# Reading the interface of a thioesterase minibinder

Our starting design is a 65-residue minibinder that lays a strand and a helix against a thioesterase from Haloferacaceae. Nothing here is measured: the structures are computed, and every outcome is inferred from them.

The target: MSFVTEVEVRFRDHDSFGHVNNAVYATYCEQARVGYFEKVMGVPLSDPHIVVAHLELDYRAPIEGVGTAEVKVEAGEIGGKSFPLYYEISYEGEVVATGETVQVAMDEAGRPTRVPDSWREAIAAHP

The starting binder: GKMTLIDRFPGSTPLARVLSVARVLMAENARPGVRVPANIVVEGDVITLTLVFRDEEDEEEEAAN

Structure prediction before any mutation:
Amino acid sequence: MSFVTEVEVRFRDHDSFGHVNNAVYATYCEQARVGYFEKVMGVPLSDPHIVVAHLELDYRAPIEGVGTAEVKVEAGEIGGKSFPLYYEISYEGEVVATGETVQVAMDEAGRPTRVPDSWREAIAAHP
Amino acid sequence: GKMTLIDRFPGSTPLARVLSVARVLMAENARPGVRVPANIVVEGDVITLTLVFRDEEDEEEEAAN
Repeated sequence: MSFVTEVEVRFRDHDSFGHVNNAVYATYCEQARVGYFEKVMGVPLSDPHIVVAHLELDYRAPIEGVGTAEVKVEAGEIGGKSFPLYYEISYEGEVVATGETVQVAMDEAGRPTRVPDSWREAIAAHP
Repeated sequence: GKMTLIDRFPGSTPLARVLSVARVLMAENARPGVRVPANIVVEGDVITLTLVFRDEEDEEEEAAN
């Protein structure tokens, strides 16, 4: 079961081209990612032990209104020190973008470290 | 550390729109004194924008190599 959350699409997200500037889609992914950390992984918002090292977005369609978008988040295969999250952004029932981020686990000194077993177990328990 | 952003647009997307997205991403992620290498590749039905953001410390380490 994938994690799904809703994000607000605001008028201020739009640019002079008449639709949401595609750079804002990364912010929608960030909001969903924070939710995944907190609700699936049990990692609080203020925890400095995760750094995003990579973000990919594939823009499929513009968002031309305001209201609510849905962001679906799924984890992929967990690496040694990193794990991927995959995103699907939908607006009014249509997929407008897909994406991927790679998160790196960090130790107390701010260096990459092995993904904790507790995170691996939490992610595995939430297919 | 380093963060890489890869944004893919339909090939029919006007380049002015791709550049507008690039400017916003650079402005939101830029740090003082940090260069952001950027690349735009147009291949068939896809335009790919690649931006690389690096910490000032990481740049110093690379220069020292």

The binder's first strand pairs with a target strand, with Thr4, Ile6 and Arg8 making backbone hydrogen bonds to target Ala53, Leu55, Leu57 and Tyr59. Alongside, the binder's first helix rests against target Phe17, Asn21, Asn22 and Ala23, where a loop leads into a helix.

## Mutant 1

We change methionine 3 to phenylalanine, aspartate 7 to glutamate and valine 21 to arginine, and modeling suggests that the binder loses affinity. Originally, binder Met3 lies against target Ala53, Asp7 hydrogen-bonds to target Tyr59, and Val21 rests on target Asn22 and Ala23. The mutant has no reliable placement, so we cannot trace the loss to any one edit.

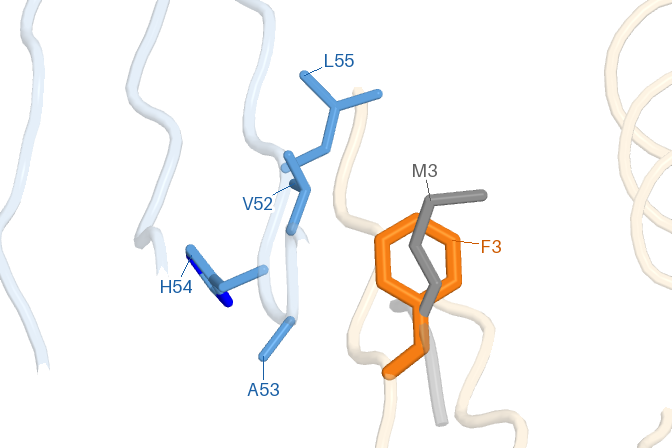
Methionine 3 to phenylalanine near target Ala53 and Leu55, with the old side chain gray, the new one orange and target residues blue. These views use one predicted model apiece and draw its polar contacts as dashes; some don't hold up in repeat predictions, and the text doesn't count them.

## Mutant 2

With methionine 3 to alanine, phenylalanine 9 to leucine and valine 21 to isoleucine in place, the binder is predicted to fall far below the running best, still our starting design. Binder Phe9 had covered target Asn22 and Tyr59. Losing its ring could matter, but the other edits also reshape contacts, and the binding position is too uncertain to say more.

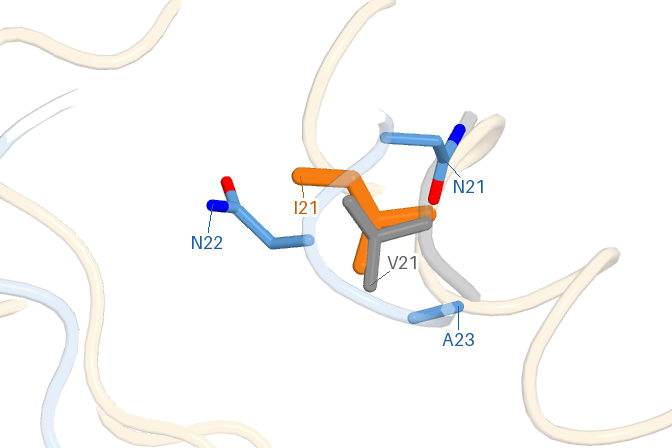
Valine 21 to isoleucine, overlaid on the earlier pose, near target Asn22 and Ala23.

## Mutant 3

Arginine 8 to leucine, compared with the running best, is predicted to reduce affinity sharply. Binder Arg8 forms a salt bridge with target Glu56 and lies against target Asp58. Leucine offers these acids neither charge nor side-chain hydrogen bonds, which plausibly explains why this lone edit leaves no dependable pose.

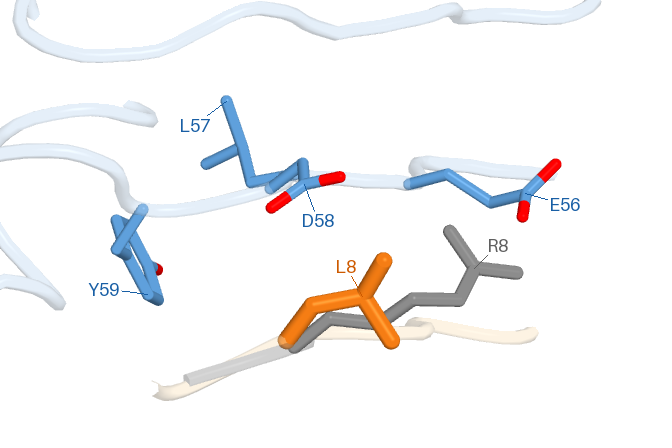
Arginine 8 to leucine, overlaid on the earlier pose, near target Glu56 and Asp58.

## Mutant 4

After lysine 2 to asparagine, arginine 8 to isoleucine and arginine 17 to phenylalanine, modeling suggests a large loss of affinity. Binder Lys2 only grazed target Ala53, while Arg17 leaned on target Phe17. Again the placement is uncertain. Another hydrophobic residue at position 8 could be reason enough, though we cannot clear the other edits.

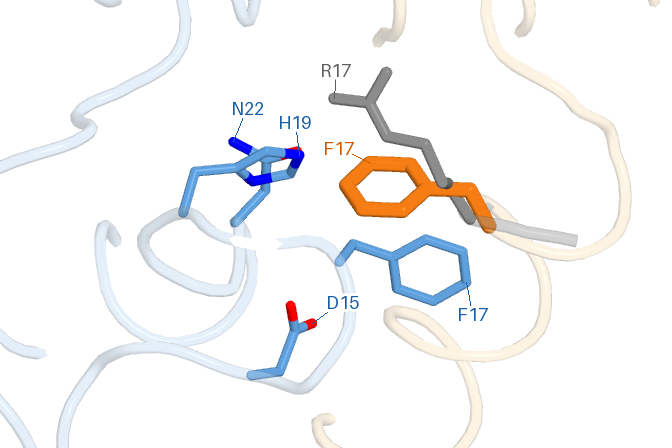
Arginine 17 to phenylalanine, overlaid on the earlier pose, near target Phe17 and His19.

## Mutant 5

With aspartate 7 to asparagine, the binder is predicted to outperform the running best. Both side chains rest on target Tyr59 and hydrogen-bond to it, so the contacts do not explain the gain. Perhaps a neutral amide is easier to take out of water, or better suits this acidic neighborhood. We carry Asn7 forward.

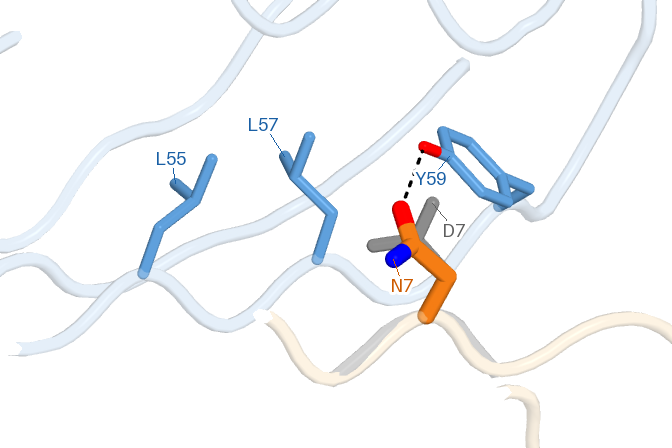
Aspartate 7 to asparagine near target Leu57 and Tyr59.

## Mutant 6

Leucine 5 to methionine and leucine 25 to tyrosine are together predicted to enhance affinity. Binder Met5 sits on target Leu55, as leucine did. Tyr25 keeps the contact with target Ala23 and adds a hydrogen bond to target Tyr59, something leucine's side chain cannot do. That bond is an appealing explanation, but the edits arrive together, and we keep both.

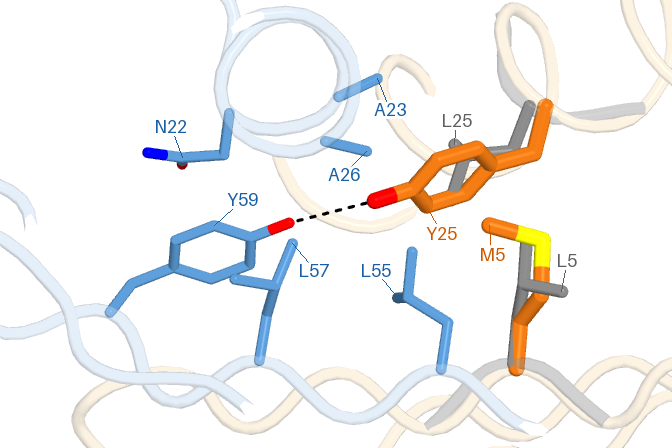
Leucine 5 to methionine and leucine 25 to tyrosine near target Ala23, Leu55 and Tyr59.

## Mutant 7

Upon methionine 3 to leucine, serine 20 to glutamate and valine 21 to alanine, modeling suggests that the binder gains affinity. Binder Met3 had come to rest on target Leu55; Leu3 instead covers target Val52, Ala53 and His54. Where serine only brushed the target loop, Glu20 lies against its Asp15 and Phe17 and makes a backbone hydrogen bond with its Asn21, despite sharing Asp15's charge.

Ala21 makes less contact than valine, yet binder Val24 now reaches target Asn21, and binder Pro10 meets target Tyr59. A smaller residue may let its neighbors settle closer. All three edits join the running best.

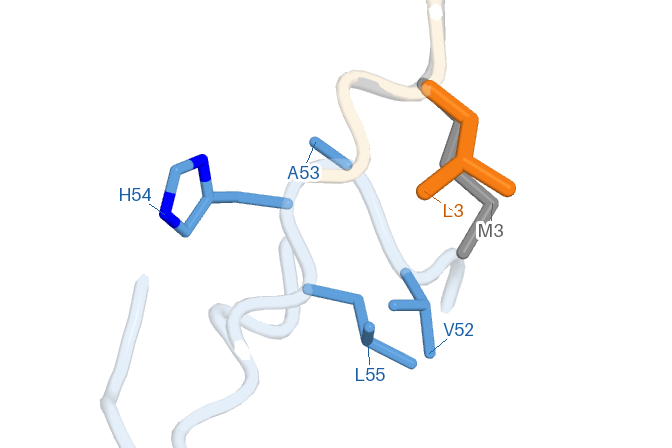
Methionine 3 to leucine near target Val52, Ala53 and His54.

## Mutant 8

With leucine 19 to glutamate, the binder is expected to underperform the running best. Neither residue has a stable contact with the target, so the interface offers no explanation. Leucine may help hold the binder's helix against its own fold.

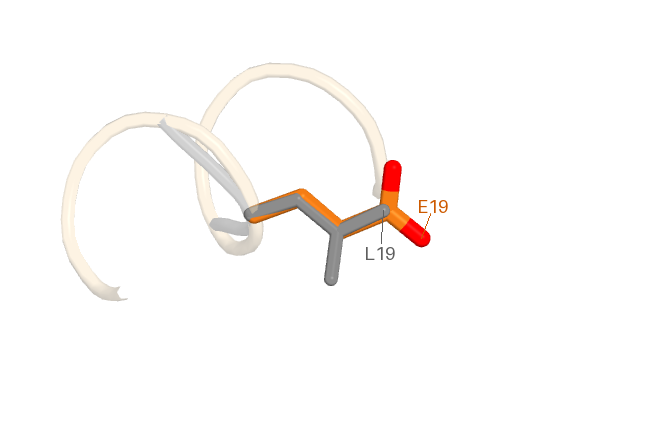
Leucine 19 to glutamate, with no target residue close enough to draw.

## Mutant 9

Lysine 2 to glutamate, isoleucine 6 to glutamate and alanine 21 to valine are predicted to reduce affinity. Binder position 2 remains peripheral. Glu6 preserves the strand pairing, but gives up isoleucine's packing on target His54 and Glu56 and brings a negative charge beside that glutamate. Val21 regains its hold on target Asn22 and Ala23, while binder Pro10 leaves target Tyr59. Repulsion is a reasonable suspect, though not isolated here.

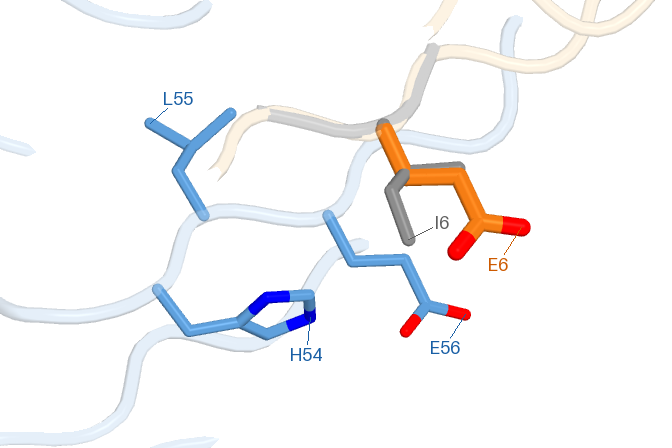
Isoleucine 6 to glutamate near target His54 and Glu56.

## Mutant 10

Upon glutamate 28 to lysine, modeling suggests that the binder retains its affinity. Glutamate had no lasting target contact, while lysine hydrogen-bonds to target Thr27. A bond at the rim may merely replace one to water. The running best stays unchanged.

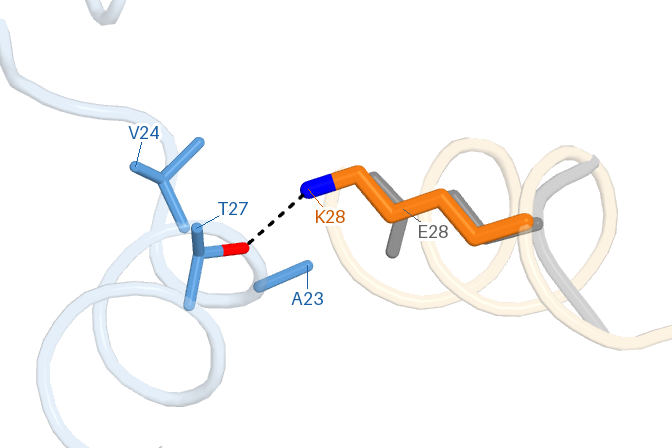
Glutamate 28 to lysine near target Thr27.

## Mutant 11

With glutamate 28 to lysine, phenylalanine 53 to valine and alanine 63 to glutamate, the binder roughly matches the running best in predicted affinity. Lys28 again reaches target Thr27, and binder positions 53 and 63 remain off the interface. Binder Pro10 loses target Tyr59 with no evident net cost. We keep none of these edits.

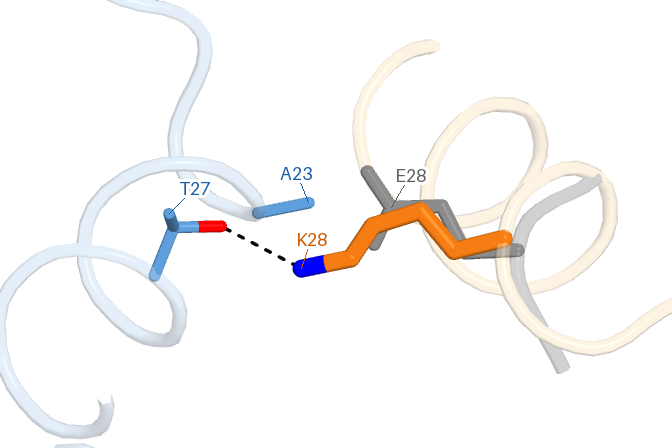
Glutamate 28 to lysine near target Ala23 and Thr27.

## Mutant 12

Asparagine 7 to glutamate, arginine 8 to histidine and phenylalanine 9 to methionine are predicted to reduce affinity greatly. Binder Glu7 hydrogen-bonds to target Asn22 instead of Tyr59. Arg8 had salt bridges to target Glu56 and Asp58; the shorter, mostly neutral histidine manages a hydrogen bond to Glu56. Met9 only skims target Asn22 and Tyr59, and binder Pro10 loses that tyrosine. Backbone pairing at position 8 survives, suggesting that the side chains supply much of the grip.

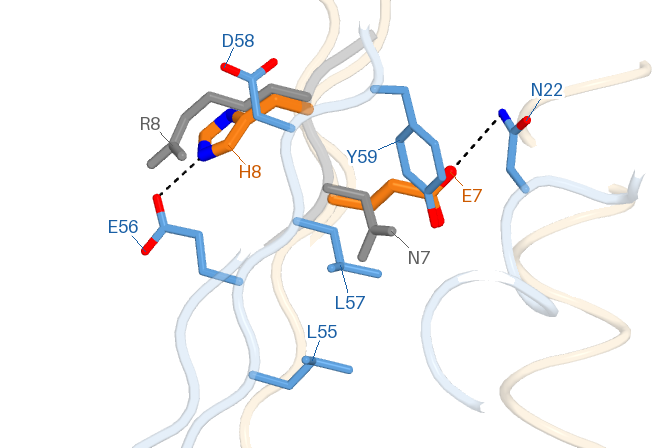
Asparagine 7 to glutamate and arginine 8 to histidine near target Asn22, Glu56, Asp58 and Tyr59.

## Mutant 13

Upon leucine 19 to glutamate and glutamate 28 to lysine, modeling suggests that the binder loses affinity. Binder position 19 still makes no stable target contact, and Lys28 just brushes target Thr27. Given how each edit fares alone, Glu19 is the likelier cause.

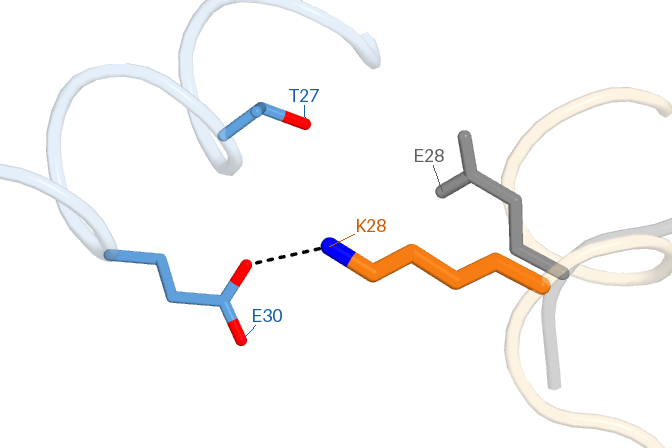
Glutamate 28 to lysine near target Thr27 and Glu30.

## Mutant 14

With alanine 30 to glycine, the binder is predicted to match the running best. This binder loop position engages the target in neither version, and apparently tolerates the extra flexibility. Alanine stays.

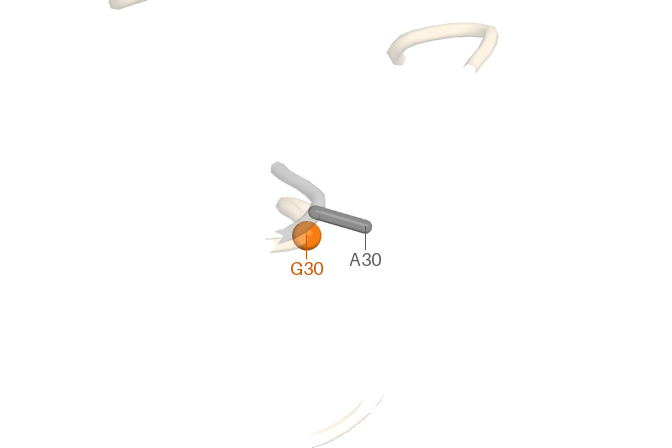
Alanine 30 to glycine, with no target residue close enough to draw.

## Mutant 15

Valine 24 to tryptophan and tyrosine 25 to valine are predicted to preserve affinity. Binder Trp24 leaves target Ala23, keeps target Asn21 and spreads onto the target's Asp13, Asp15 and Val24. Binder Val25 keeps target Ala23 but loses tyrosine's packing on target Ala26 and its hydrogen bond to target Tyr59; binder Pro10 also leaves Tyr59. Gains and losses may cancel, and neither edit is kept.

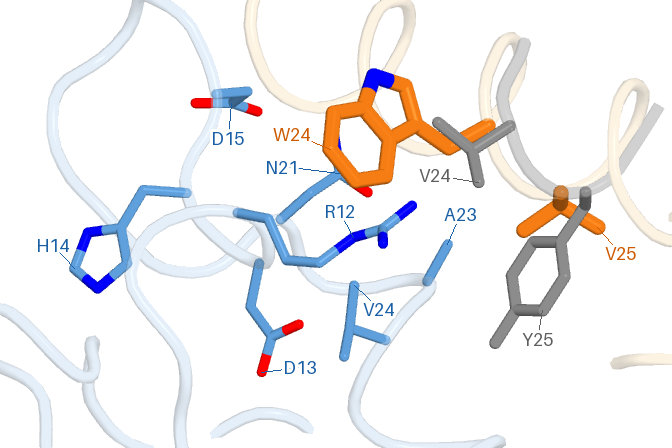
Valine 24 to tryptophan and tyrosine 25 to valine near target Asp13, Asp15, Asn21 and Ala23.

## Mutant 16

After methionine 5 to leucine, glutamate 20 to aspartate and tyrosine 25 to leucine, modeling suggests a steep loss of affinity. Binder Leu5 scarcely reaches target Leu55, and Leu25 gives up target Ala26 and Tyr59. The shorter Asp20 hydrogen-bonds to target Asn21 but loses the packing on target Asp15 and Phe17, while still facing Asp15's charge. Binder Leu3 and Val24 also lose target His54 and Asn21, respectively. Strand and helix both seem to loosen, and no single edit can take the blame.

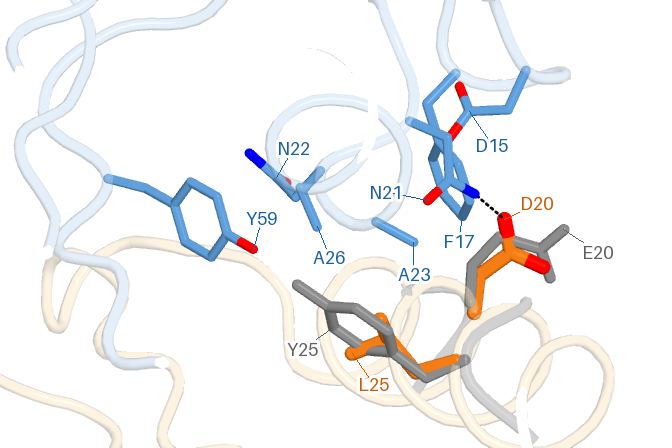
Glutamate 20 to aspartate and tyrosine 25 to leucine near target Asp15, Phe17, Ala23 and Tyr59.

## What this target wants

The best design overall is mutant 7, carrying Leu3, Met5, Asn7, Glu20, Ala21 and Tyr25. Its interface is modeled with confidence, and its predicted binding is far better than the start's.

Its sequence: GKLTMINRFPGSTPLARVLEAARVYMAENARPGVRVPANIVVEGDVITLTLVFRDEEDEEEEAAN

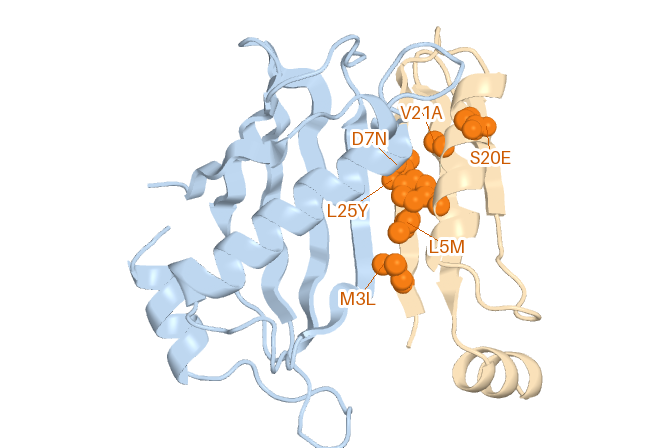
The final complex, with the target pale blue, the binder pale orange and side chains that differ from the start as orange spheres.

The predictions favor a binder strand paired along target Ala53 to Tyr59, with hydrophobic side chains at binder positions 3, 5 and 6. Arginine at 8, facing target Glu56 and Asp58, has the clearest support. Around target Tyr59, they favor a neutral amide at binder position 7 and, on evidence from combined edits only, phenylalanine at 9 and tyrosine at 25.

On the binder's helix, they lean toward a side chain at 20 long enough to reach target Phe17, a small one at 21 and a hydrophobic one at 24. Positions 28 and 30 look permissive. The predictions discourage losing the positive charge at 8, putting glutamate in place of Leu19 and, more tentatively, setting an acid at 6 beside target Glu56.